Student: The target is subunit F/Vma7 of an H+-ATPase from Actinomycetes, and the binder is a nanobody.

Target sequence: MARVAAIGERPRVAGLATAGVLVLPVTGPQDVRAAWARLPEDVGLVLLTPEAAGALPPETLDGPEPLLVVMPP

Starting design: QVQLVESGGGLVQAGGSLRLSCTASGRTSSILLMAWFRQAPGKERDRVSAININSGSTWYHDSVKGRFTISRDNAKNTVYLQMNSLKPEDTAVYYCAATARENLGRPNRYSYWGQGTQVTVSS

Where is the site?

Tutor: It spans target A53 to G63, a stretch of helix and loop, and the strand from L68 to V70. Numbering runs sequentially along each chain rather than by an antibody scheme. All structures and binding effects here, however plausible, are computed rather than measured.

Student: What is the expected outcome of the binder edits N52->Q, L104->T and R109->Y, relative to the start?

Tutor: Binding is likely impaired, so the start remains the working design. In CDR2, N52 hydrogen-bonds to the backbone of target A53, G54 and L56. In CDR3, L104 rests against target L61, L68 and V70, while R109 bonds to the target backbone and forms a salt bridge with target D62. The variant cannot be placed reliably, and the blame cannot be divided among its edits.

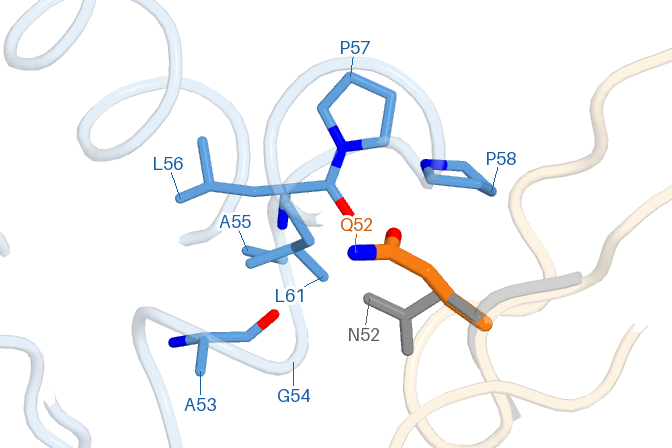
N52->Q, overlaid on the earlier pose near target A53, G54 and L56, with the old side chain gray, the new one orange and target residues blue. Only one of the repeated predictions is pictured each time, with dashes for its possible hydrogen bonds; the text counts only contacts that most of the models share.

Student: Does the variant with W59->F, E102->D and P107->L lose affinity?

Tutor: No, it is predicted to gain affinity, and it becomes the working design. In CDR3, P107 has no steady contact, whereas L107 reaches target L68 and V70. Binder G105 moves its backbone hydrogen bond from target L68 to V70, which binder L104 stops touching. In CDR2, F59 keeps target P58 but gives up E59, and binder position 102 makes no lasting contact either way. Covering the hydrophobic strand with leucine plausibly helps, though no variant isolates that edit.

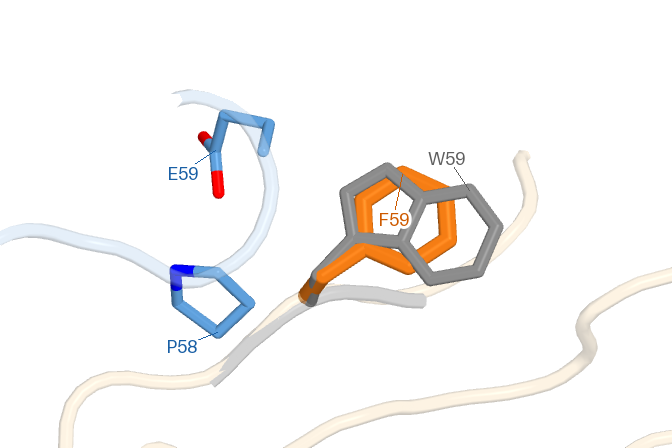
W59->F beside target P58 and E59.

Student: If a variant with N52->L, N54->F and F59->L were built, would it beat the working design?

Tutor: Probably not; it is predicted to fall far short. These CDR2 edits replace N54, which lies against target G54, the ring on target P58, and the N52 amide, whose hydrogen bonds leucine cannot make. No dependable pose emerges to show which loss matters.

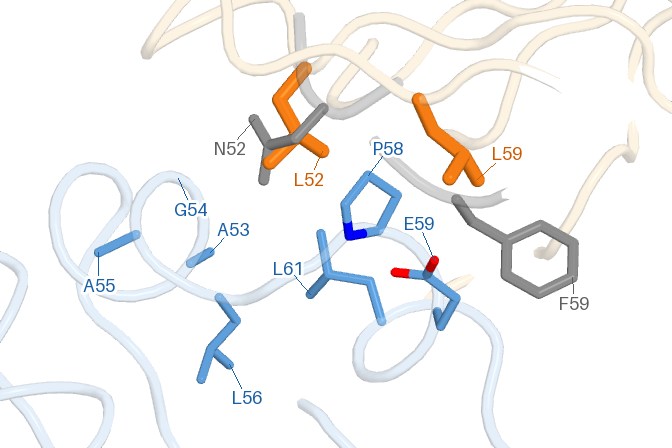
N52->L and F59->L near target A53, G54, L56 and P58.

Student: Is S29->D likely to gain or lose affinity?

Tutor: Likely neither; predicted affinity holds, and the edit is not kept. This CDR1 position has no stable contact with the target as either serine or aspartate.

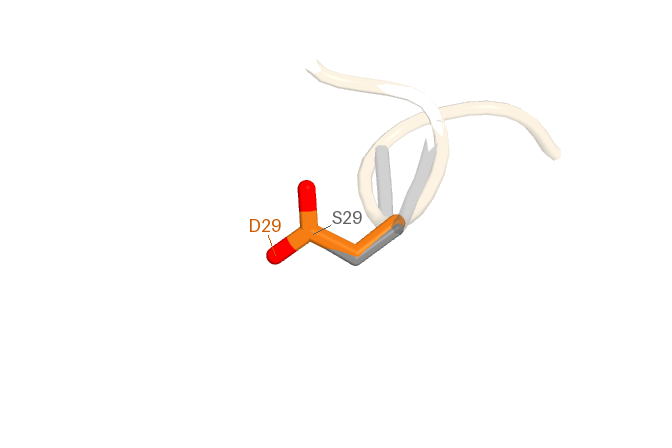
S29->D, with no target residue close enough to draw.

Student: In the model, do F59->W, R101->S and L107->F tighten or loosen the complex?

Tutor: They loosen the modelled complex greatly, leaving no trustworthy pose. In the working design, F59 meets target P58, R101 in CDR3 meets target V70, and L107 covers target L68 and V70. Tryptophan fits at 59 in the starting design, so the shortened 101 or bulkier 107 seems the likelier cause.

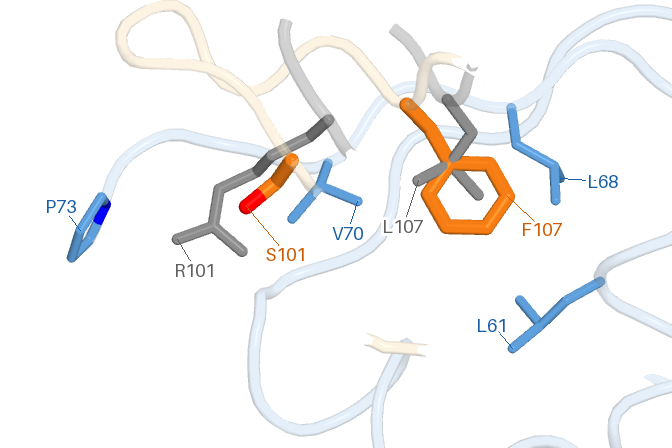
L107->F and R101->S near target L61, L68 and V70.

Student: What outcome is expected from S57->K, T99->P and Y110->D?

Tutor: Predicted binding is severely impaired. S57 in CDR2 and T99 in CDR3 only graze the target, but Y110 in CDR3 lies against target D62 and hydrogen-bonds to it. Aspartate there would put like charges together, and proline might distort the loop, though the new arrangement is uncertain.

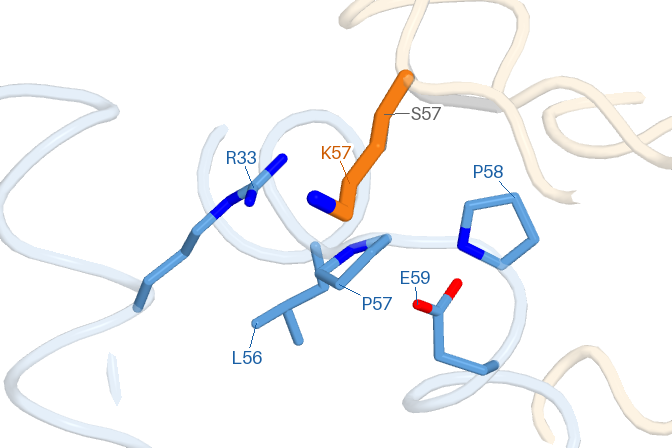
S57->K, overlaid on the earlier pose near target R33, P57 and P58.

Student: Does the variant with S55->T and Y110->E lose affinity?

Tutor: Yes, a great deal of predicted affinity is lost, along with any clear pose. S55 in CDR2 hydrogen-bonds to the backbone of target G54, where a branched threonine may be crowded. Glutamate at 110 again brings an acid toward target D62. Either edit could be responsible.

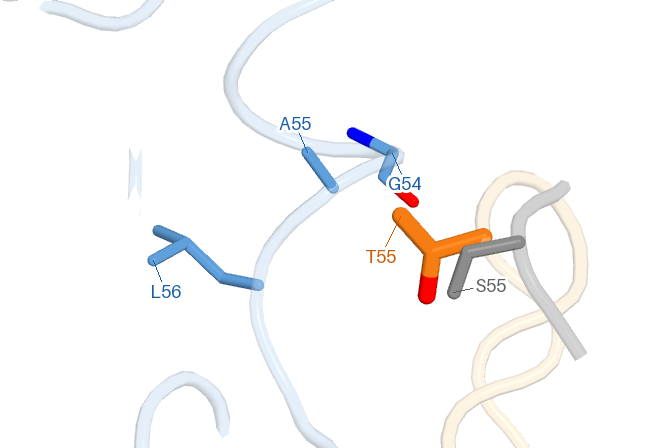
S55->T, overlaid on the earlier pose beside target G54, A55 and L56.

Student: Would a variant with S55->Y, S57->E and T99->Y outdo the working design?

Tutor: Probably not; its expected binding is far weaker. Large rings replace the small S55 at target G54 and the T99 that skims target D62, while a charge replaces S57 near target P57 and P58. Crowding is a reasonable guess, but there is no reliable structure to check it against.

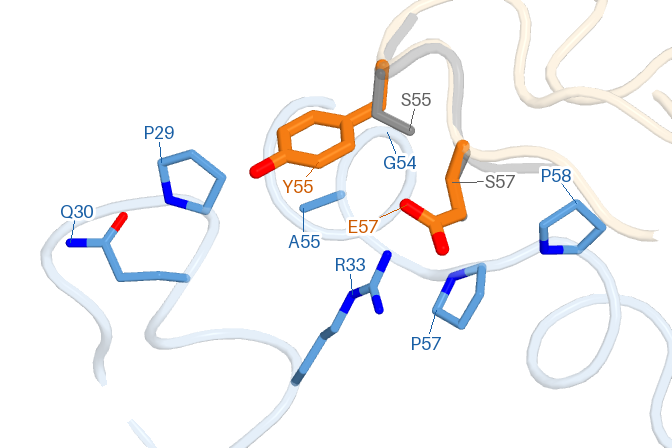
S55->Y and S57->E, overlaid on the earlier pose near target R33, G54 and P57.

Student: Should S55->G with N103->R gain or lose affinity?

Tutor: A large gain is predicted, and this becomes the working design. G55 loses the serine's side-chain hydrogen bond but keeps the backbone bond to target G54. Position 103 in CDR3 has no steady contact before or after. Binder F59 picks up target E59, while binder L32 leaves target A53 and L61, and framework R47 sits less closely against target D62. These contacts do not explain the gain. Glycine may ease a tight turn, or arginine may attract the acidic target from a distance.

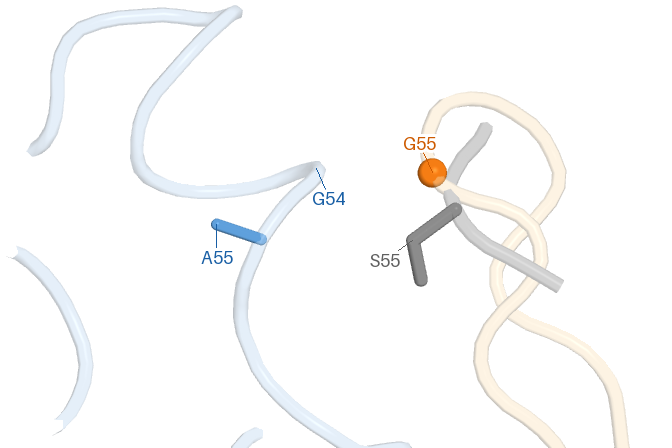
S55->G beside target G54 and A55.

Student: Do L33->K, N52->T and N54->H tighten or loosen the modelled complex?

Tutor: They loosen it sharply in the model, and no convincing pose remains. L33 in CDR1 sits on target P58 and L61, a nonpolar patch ill suited to lysine. Threonine probably cannot reproduce the hydrogen bonds of binder N52, whereas binder N54 has only a glancing contact to lose.

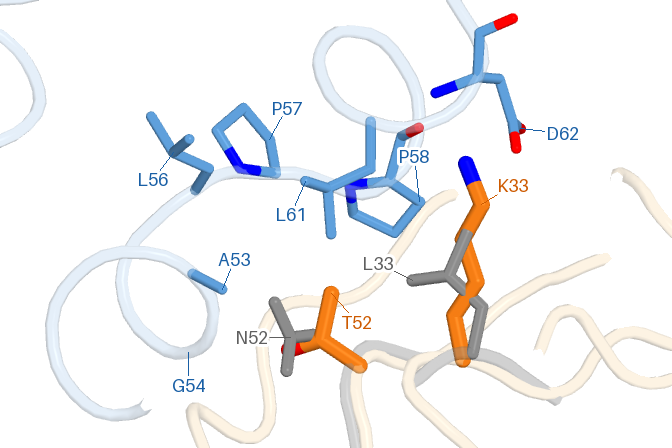
N52->T and L33->K, overlaid on the earlier pose near target G54, P58 and L61.

Student: What is the expected outcome of G105->D?

Tutor: Binding is likely impaired relative to the working design. G105 pairs its backbone with target V70, but D105 makes no steady contact and the pose shifts. Binder R101 takes over the bond to target V70, and binder L32 and L33 gain contacts, yet G55 loses its bond to target G54 and L107 leaves target L68. This close approach to the strand seems to have no room for aspartate.

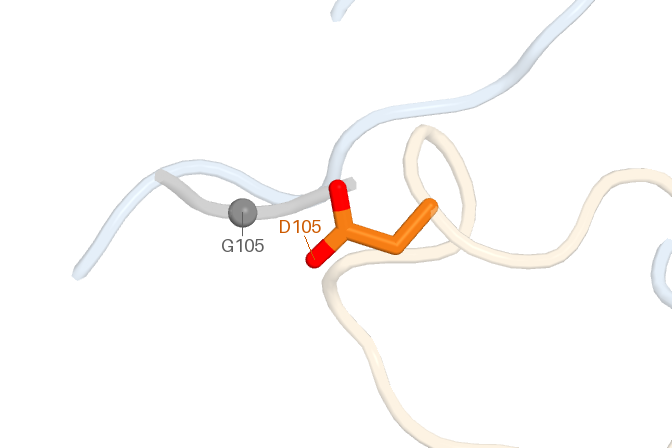
G105->D, with the old binder overlaid on the new pose and no target residue close enough to draw.

Student: Does S57->T together with G105->D lose affinity?

Tutor: Yes, predicted affinity falls. S57, which in the current working design hydrogen-bonds to target R33, becomes a threonine bonded to the backbone of target L56. D105 again loses target V70, and the shifted pose gives up the same G55 and L107 contacts, plus the bond from binder R109 to target L61. Threonine does not rescue the aspartate.

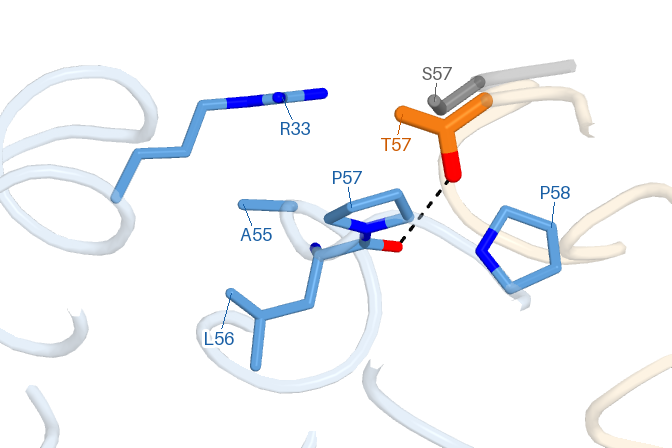
S57->T near target R33, L56 and P57.

Student: Assuming N54->G with G55->S were built, would it beat the working design?

Tutor: Probably not; it is predicted to fall well behind. Binder position 54 only brushes target G54 with either residue, and S55 regains its extra hydrogen bond there, so the contacts do not account for this large drop. It fits a preference for glycine at 55, although a new glycine at 54 could also make the loop too flexible.

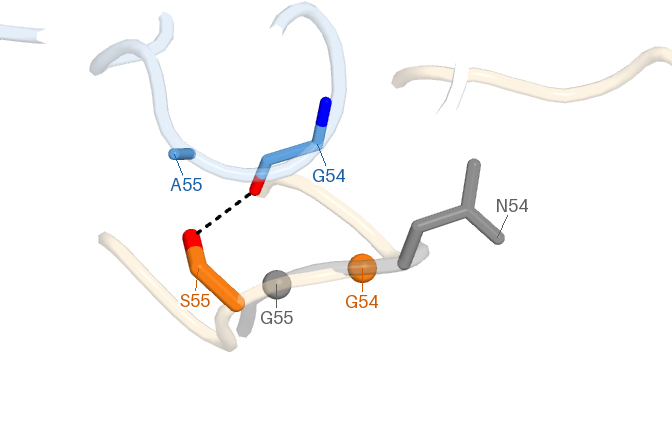
G55->S and N54->G beside target G54 and A55.

Student: Is R101->I likely to gain or lose affinity?

Tutor: It is predicted to gain, and the edit joins the working design. Both side chains lie against target V70, but isoleucine presumably suits that nonpolar surface better than a flexible, charged arginine. Binder L32 returns to target A53 and L61, and binder S57 settles against target P57. In exchange, F59 leaves target E59 and R109 loses its bond to the backbone of target D62.

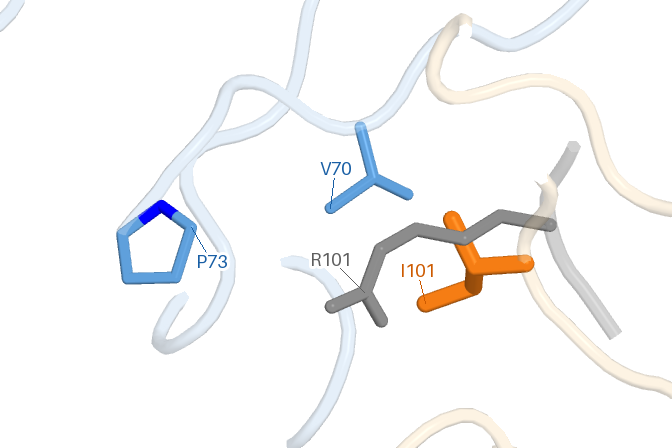
R101->I near target V70 and P73.

Student: In the model, does G55->A tighten or loosen the complex?

Tutor: It loosens the computed complex greatly. The backbone bond to target G54 survives, and binder N54 even draws closer to that residue, so no lost contact explains it. Since only a methyl group is added, the turn may need a backbone shape or a close fit that glycine alone allows.

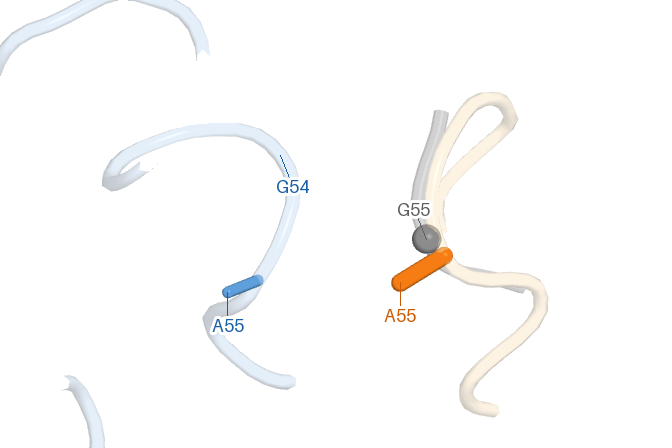
G55->A beside target G54 and A55.

Student: What is expected of A50->Y, R106->K and Y110->I?

Tutor: Binding is predicted to be much impaired, with no credible pose. A50 in CDR2 fits against target P58, where tyrosine may be too large, and isoleucine cannot replace the hydrogen bond from Y110 to target D62. R106 in CDR3 only skims target L68, though none of these edits is tested alone.

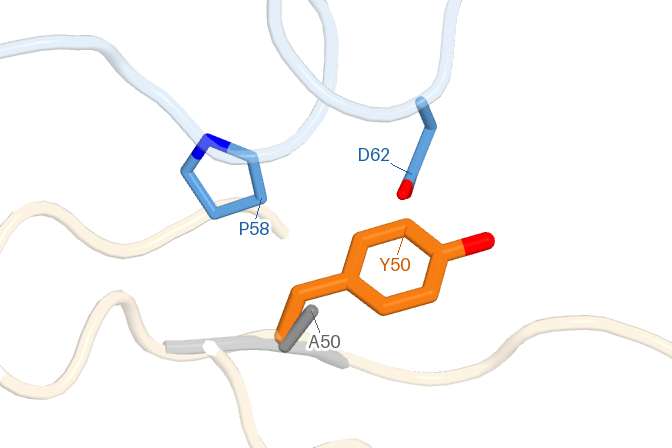
A50->Y, overlaid on the earlier pose near target P58 and D62.

Student: Which design is best overall?

Tutor: The one carrying S55->G, W59->F, R101->I, E102->D, N103->R and P107->L, which is predicted to bind far better than the start and has a confidently modelled interface.

Final design: QVQLVESGGGLVQAGGSLRLSCTASGRTSSILLMAWFRQAPGKERDRVSAININGGSTFYHDSVKGRFTISRDNAKNTVYLQMNSLKPEDTAVYYCAATAIDRLGRLNRYSYWGQGTQVTVSS

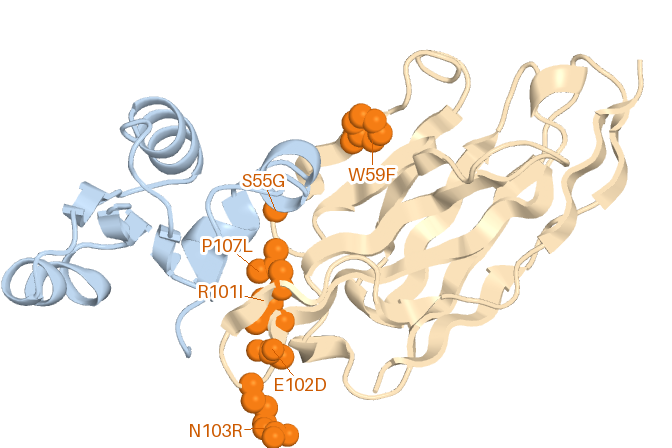
The whole final complex, with the target pale blue, the binder pale orange and side chains that differ from the start as orange spheres.

Student: What does this target want from a binder?

Tutor: The predictions favor nonpolar cover for its hydrophobic surface: binder I101 on target V70, L107 on target L61 and L68, and binder L32, L33, A50 and F59 around target P58 and L61. They also favor polar partners, with binder N52 bonding to the exposed target backbone and binder R47, R109 and Y110 surrounding target D62. Glycines at binder 55 and 105 pair backbone to backbone with target G54 and V70.

Single edits support G55, G105 and I101 most directly; the rest relies on contacts and grouped edits. The predictions argue against any side chain at binder 55 or aspartate at 105 and, more tentatively, against replacing N52, acids at 110, charge at 33 and bulk at 50.